The target was small ribosomal subunit protein eS6. Its site comprised β-strands and neighbouring loops, which presented a mixture of nonpolar, polar and charged groups to a helical minibinder of 63 residues.

Target sequence: MADFKVVVADPTTGDTHQFDVDGQDANRFLGRELGDEVDGSAVGLDGFSLELTGGSDKAGRPMRKDVAGPNLKEVLLEGGVGYKPSRDGERKRITVRGREVSEETVQINVKALGDESVAAALGGDDEGEDEDAEE

Starting binder sequence: DSEEYAEGLREMGFSPEEIREYPEIEDPELFILMNSAYYSEYLSLEEKKNMIRKFVEQLKARQ

Computed backbone of the complex, before any changes:
Amino acid sequence: MADFKVVVADPTTGDTHQFDVDGQDANRFLGRELGDEVDGSAVGLDGFSLELTGGSDKAGRPMRKDVAGPNLKEVLLEGGVGYKPSRDGERKRITVRGREVSEETVQINVKALGDESVAAALGGDDEGEDEDAEE
Amino acid sequence: DSEEYAEGLREMGFSPEEIREYPEIEDPELFILMNSAYYSEYLSLEEKKNMIRKFVEQLKARQ
Repeated sequence: MADFKVVVADPTTGDTHQFDVDGQDANRFLGRELGDEVDGSAVGLDGFSLELTGGSDKAGRPMRKDVAGPNLKEVLLEGGVGYKPSRDGERKRITVRGREVSEETVQINVKALGDESVAAALGGDDEGEDEDAEE
Repeated sequence: DSEEYAEGLREMGFSPEEIREYPEIEDPELFILMNSAYYSEYLSLEEKKNMIRKFVEQLKARQ
């Protein structure tokens, strides 16, 4: 049974929103590839499109668009973060996931494409900021 | 594990406070997010940093 955490980036505000998705909504992501669009109703964002930008399996193996299908592949990357290469001669064999979402995926990163901000569509409330609103 | 984590944060350009603080947050979902951002070829550096910061902000709000 597929169960994803969908991380929605809102390019209009720079904010990020997280949703737990399972059941029929999760099935909408299965078989999709990085760069595809999924209807925003899958996370309760009617009127948005979600463009798949990344993801990871539970072992933290990131999805890469240059690898077809949902399978693992070892690639040779210069160490460090994608921000800059690490020191000379430092390369690592990194196991990555292909670009296709599968039941092995646990996190999917998307961009929200729509006419209004995601926060406005959710009612403009910052529920995560005030978990203990007991005053 | 935490030193590799901190080194990744430094390479991404996080502040010294963030580099010291984030590895102390022992949250498996943050680890997964770091890896998806760290190796992503689809996200800009700014998008990667924003994702991580917002996730940490939400973790802190839950405490």

All structures and changes in binding described here were computed, and none was measured in the laboratory. Each mutant was made from the best design so far, and its changes were carried forward only if predicted binding improved.

On changing isoleucine 32 to methionine, predicted binding improved. In the binder's third helix, Ile32 had rested against target Gln107, whereas Met32 also reached target Ser56 and Val106. The longer, unbranched side chain probably followed this surface more closely. The change was kept.

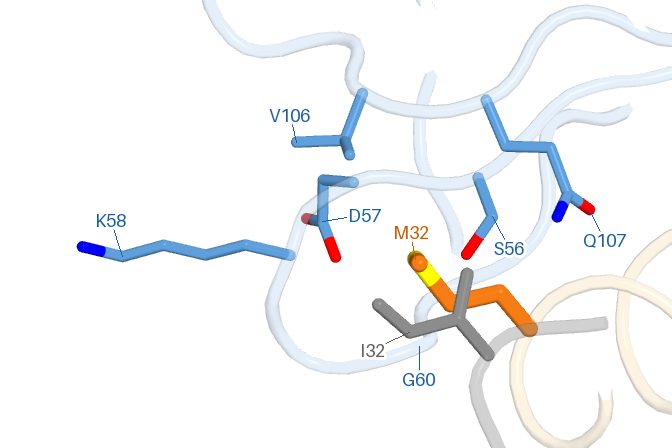
Isoleucine 32 (gray) to methionine (orange), with target residues including Ser56, Val106 and Gln107 in blue. Each close-up shows one of several predicted models, with close polar atoms joined by dashes; a bond that most other predictions lack is treated as absent in the text.

Bearing asparagine 50 to leucine, the binder was predicted to bind with about the same strength. In the fourth helix, a glancing contact with target Gly14 became firmer, but binder Met51 lost contact with target Asn109, possibly offsetting the gain. The mutant was set aside.

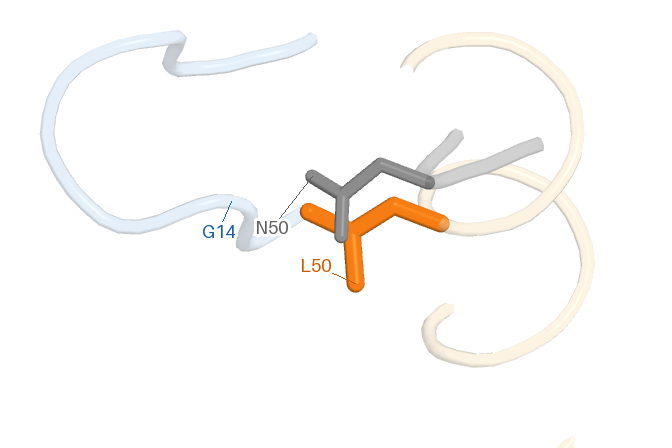
Asparagine 50 to leucine, beside target Gly14.

For lysine 54 to arginine, the prediction was little effect on binding. This fourth-helix position kept its salt bridge to target Asp15, as either positive side chain could, but ceased packing against target Gly14 and Thr16. Contacts elsewhere were both gained and lost, and Lys54 stayed.

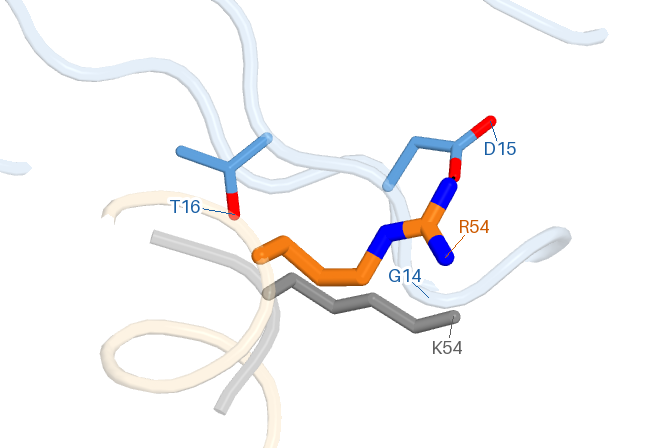
Lysine 54 to arginine, with target Gly14, Asp15 and Thr16.

When the binder took on leucine 33 to threonine, asparagine 35 to methionine and tyrosine 38 to arginine, the result was a predicted weakening of binding. All lay in the third helix. Tyr38 had covered the target loop from Gly79 to Val81, whereas Arg38 lost that packing and approached the like-charged target Lys92. Met35 also gave up a hydrogen bond to the backbone of target Gly60. Either loss could have contributed.

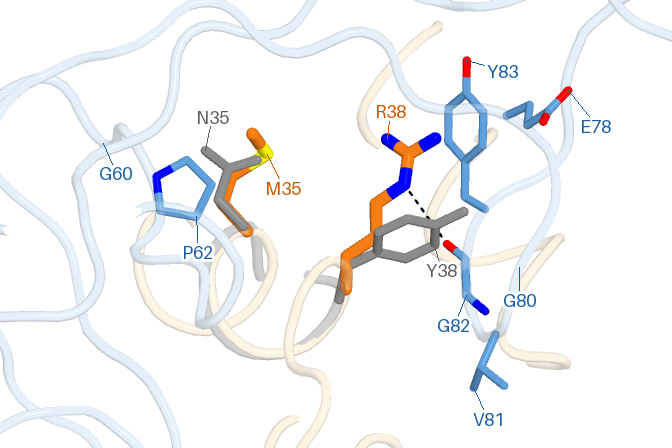
Tyrosine 38 to arginine and asparagine 35 to methionine, with target Gly60, Pro62, Gly80 and Val81.

Where glutamate 4 was changed to arginine, modelled affinity was essentially preserved. This first-helix position exchanged packing against target Tyr83 and Lys84 for hydrogen bonds to the backbone of target Gly82 and Tyr83. The exchange appeared roughly even and was not adopted.

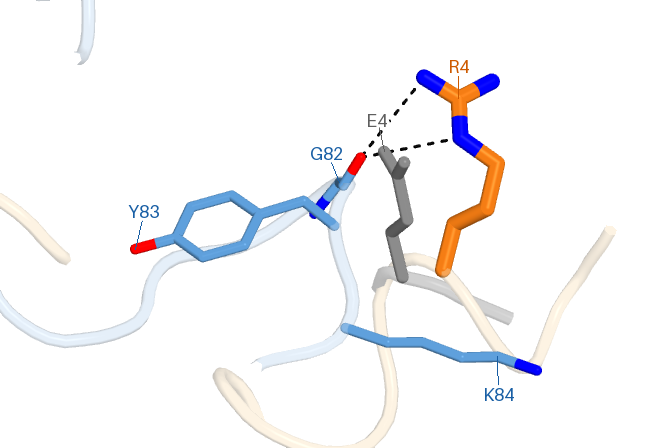
Glutamate 4 to arginine, with target Gly82, Tyr83 and Lys84.

The computed reading of serine 36 to glutamine was a large loss of affinity. From the third helix, Ser36 had nestled against target Gly55 and hydrogen-bonded to target Gln107 and Asn109. The mutant could not be placed reliably on the target. Although also polar, glutamine was probably too large for a position so close to the target backbone.

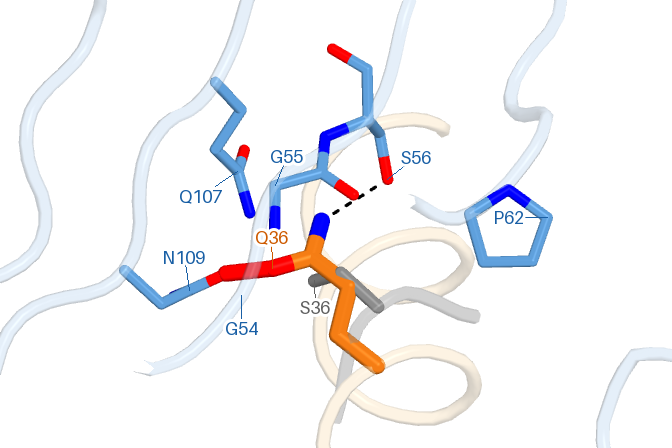
Serine 36 to glutamine, with target Gly55, Gln107 and Asn109.

On changing methionine 32 to isoleucine, phenylalanine 55 to glutamine and glutamine 58 to asparagine, predicted binding suffered greatly. No dependable complex emerged. Besides reversing the favourable change at position 32, the mutant altered two fourth-helix contacts: Phe55 with target Val7 and Gln18, and Gln58 with target Thr16. Their separate costs were unresolved.

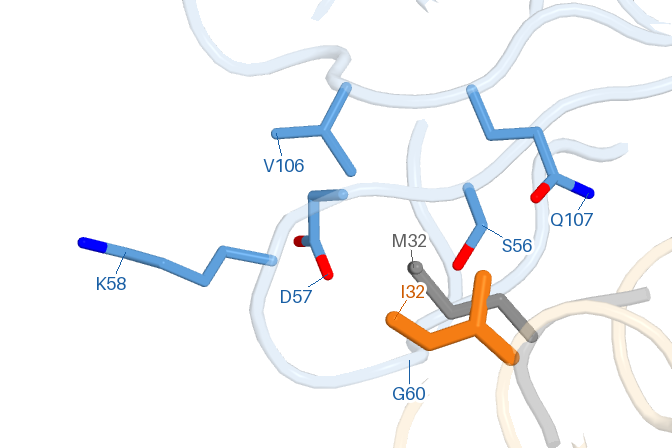
Methionine 32 to isoleucine, with target Ser56, Val106 and Gln107.

Bearing glutamate 7 to arginine, leucine 9 to asparagine and methionine 34 to glutamate, the binder was predicted to bind far less strongly. Its placement became uncertain, although the original residues had at most grazed target Val81, so contacts did not explain the loss. Making two nonpolar residues polar may have disturbed the binder's own fold.

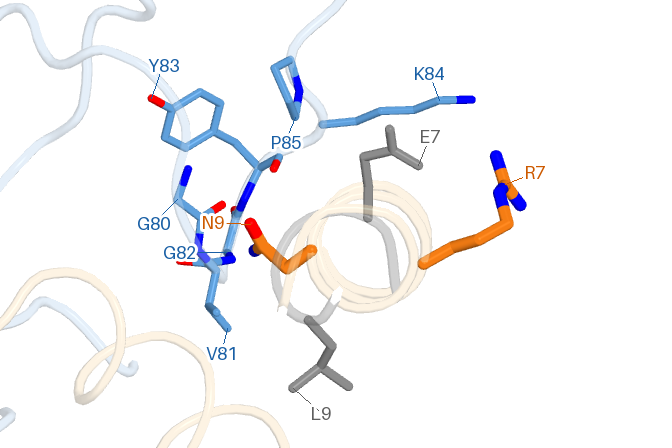
Glutamate 7 to arginine and leucine 9 to asparagine, overlaid on the earlier design's pose near target Gly80 to Pro85.

For tyrosine 39 to phenylalanine, the prediction was no appreciable effect on binding. Tyr39, in the third helix, had contacted target Pro62, Arg64, Leu77, Tyr83 and Ile94, of which Phe39 retained only Pro62. An aromatic ring against that proline may have supplied most of the benefit. Tyr39 remained.

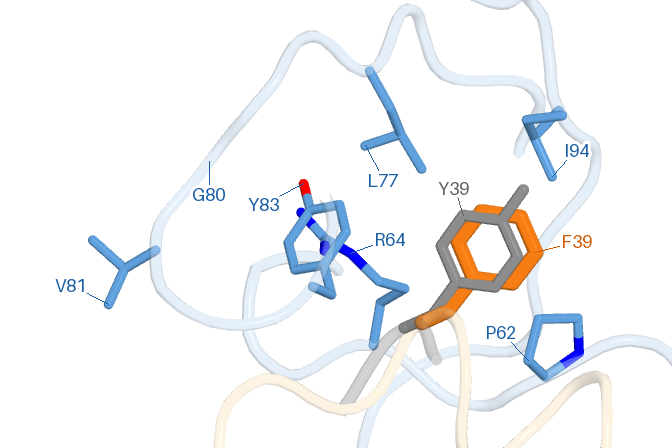
Tyrosine 39 to phenylalanine, with target Pro62, Arg64, Leu77, Tyr83 and Ile94.

When the binder took on serine 36 to alanine, alanine 37 to tyrosine and phenylalanine 55 to tryptophan, the result was weaker predicted binding. The bound arrangement was uncertain. Alanine lacked the hydroxyl with which Ser36 could bond to target Gln107 and Asn109, while the other changes added bulk at the interface. Lost hydrogen bonds and crowding were both plausible causes.

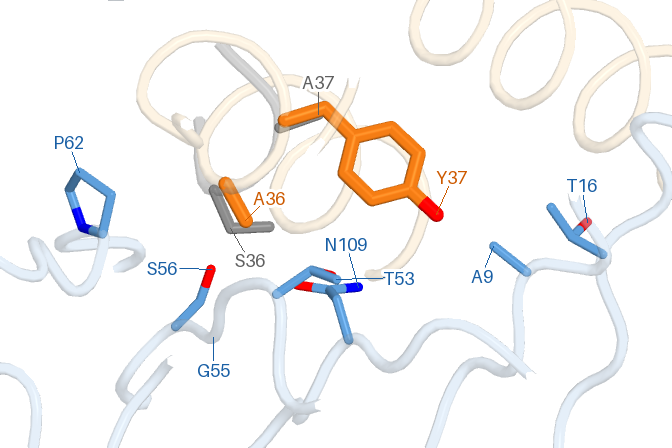
Serine 36 to alanine and alanine 37 to tyrosine, with target Thr53, Gly55 and Asn109.

Where glutamate 4 to leucine, phenylalanine 31 to asparagine and phenylalanine 55 to methionine were combined, modelled affinity held steady. Leu4 lay against target Gly82, and position 31 made no lasting contact before or after. Met55 kept target Gln18 but lost target Val7, while binder Met51 gained target Ala9, perhaps in compensation. None was carried forward.

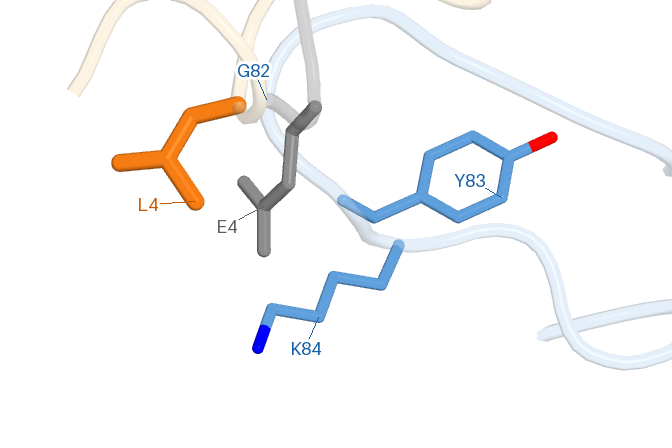
Glutamate 4 to leucine, with target Gly82, Tyr83 and Lys84.

The computed reading of glycine 8 to alanine, glutamate 47 to tyrosine and asparagine 50 to glutamine was a large loss of affinity. The mutant had no well-defined position on the target. Gly8 and Asn50 had only brushed the surface, whereas Glu47, in the fourth helix, had formed a salt bridge with target Lys111. Removing that charge was a plausible cause, though never tested alone.

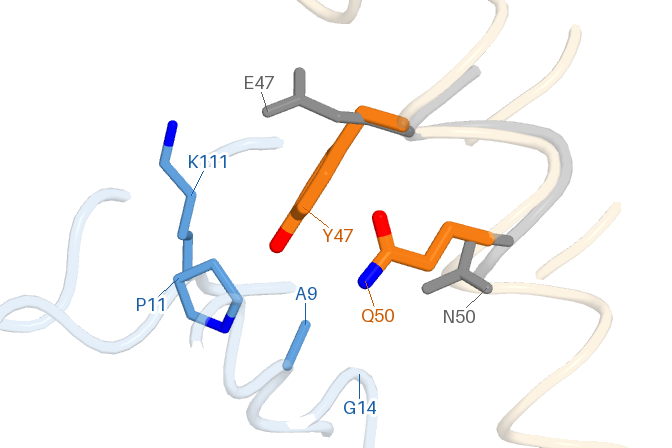
Glutamate 47 to tyrosine and asparagine 50 to glutamine, with target Gly14 and Lys111.

On changing glutamine 58 to serine, predicted binding was largely unaffected. Gln58 had packed against target Thr16 and hydrogen-bonded to its backbone, while the shorter serine only skimmed target Gln18. That bond therefore seemed dispensable. The best design so far stood.

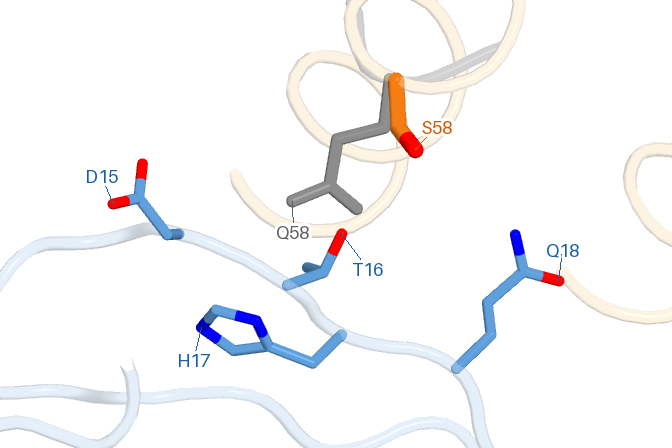
Glutamine 58 to serine, with target Thr16, His17 and Gln18.

Bearing glutamate 11 to aspartate, phenylalanine 31 to tyrosine and tyrosine 42 to aspartate, the binder was expected to bind about as strongly as before. The first two positions had little or no target contact. Tyr42, in a binder loop, had lain against target Leu34, Gly35, Thr53 and Lys65. Asp42 instead formed a salt bridge with that lysine, possibly balancing the lost packing and its proximity to the negative target Glu51. The changes were dropped.

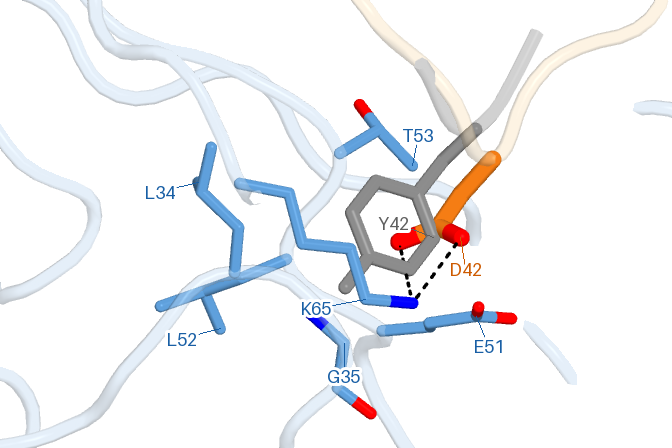
Tyrosine 42 to aspartate, with target Leu34, Glu51, Thr53 and Lys65.

When the binder took on leucine 33 to tyrosine, serine 36 to threonine and tyrosine 38 to phenylalanine, the result was a severe predicted loss of binding. No reliable complex was obtained. Threonine's extra methyl group may have crowded target Gly55, although the other two changes could have contributed. All three mutants lacking Ser36 had fared worse.

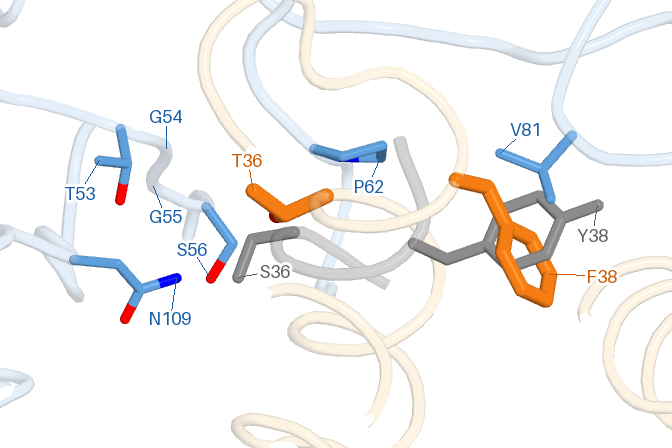
Serine 36 to threonine and tyrosine 38 to phenylalanine, with target Gly55, Val81 and Asn109.

Where glutamate 29 to serine, asparagine 50 to leucine and glutamine 58 to leucine were combined, modelled affinity climbed. In the third helix, Ser29 traded a salt bridge with target Lys5 for side-chain hydrogen bonds to target Gln18 and Gln107. Leu50 met target Gly14, and position 58 shifted from target Thr16 to His17. Since Leu50 alone had been neutral, the gain probably involved one or both of the other changes. All three were kept.

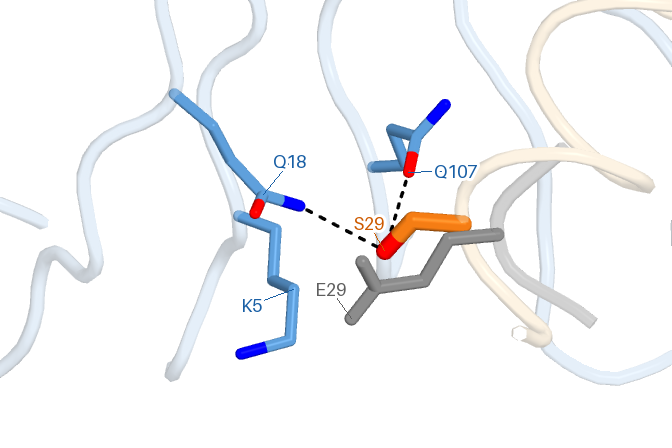
Glutamate 29 to serine, with target Lys5, Gln18 and Gln107.

The computed reading of methionine 34 to isoleucine was a gain in affinity. Neither side chain at this third-helix position touched the target consistently, so contacts did not explain the result. Packing within the binder may have improved. The change was kept.

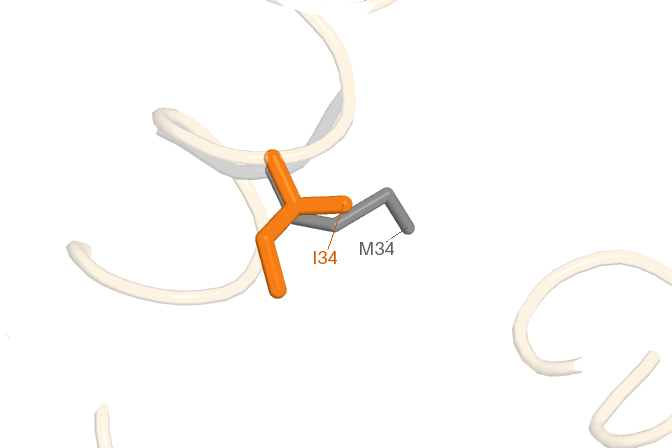
Methionine 34 to isoleucine, with no target residue near enough to be drawn.

On changing glycine 8 to leucine, proline 23 to leucine and asparagine 35 to methionine, predicted binding improved. Neither leucine engaged the target, but replacing glycine and proline may have steadied the first two helices. Met35 exchanged a hydrogen bond to the backbone of target Gly60 for packing against target Pro62. It had also appeared in an unfavourable mutant, so its own contribution remained unclear. All three changes were kept.

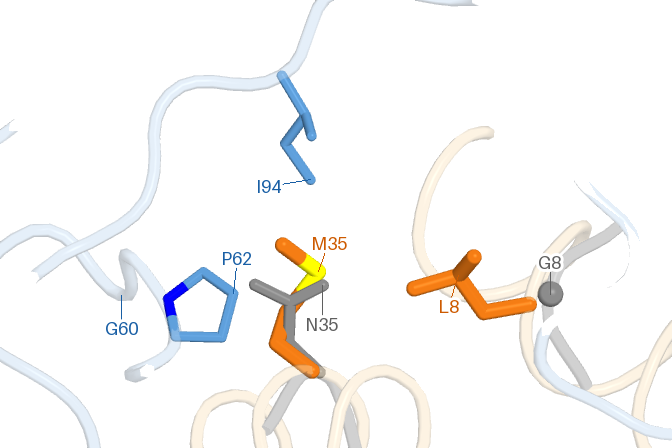
Asparagine 35 to methionine and glycine 8 to leucine, with target Gly60, Pro62 and Ile94.

This mutant was the best design overall, with predicted binding far better than at the start. It carried Leu8, Leu23, Ser29, Met32, Ile34, Met35, Leu50 and Leu58.

Final binder sequence: DSEEYAELLREMGFSPEEIREYLEIEDPSLFMLIMSAYYSEYLSLEEKKLMIRKFVELLKARQ

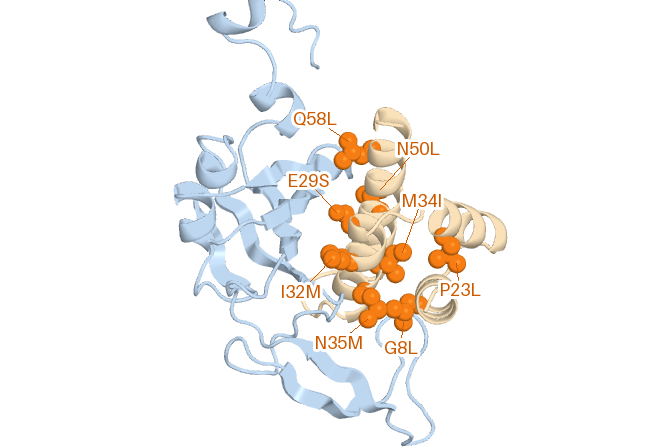
The final complex, with the target in pale blue, the binder in pale orange and side chains differing from the start as orange spheres.

Overall, the predictions favoured an interface carried by the binder's third and fourth helices and the loop between them. Single changes gave the clearest support for a small, hydrogen-bonding serine at 36, against target Gly55 and Asn109, and a flexible methionine at 32, across target Ser56, Val106 and Gln107. They also favoured isoleucine at 34, away from the target. Either aromatic ring tried at 39 suited target Pro62, and either positive side chain at 54 suited target Asp15.

Combined changes gave more tentative support for serine at 29 near target Gln18 and Gln107, tyrosine at 38 on target Val81, glutamate at 47 opposite target Lys111, and nonpolar side chains at 55 and 58 along the target strand bearing His17 and Gln18. The predictions argued against enlarging position 36 and, less certainly, against placing a positive charge at 38, removing the negative charge at 47, or making positions 9 and 34 polar.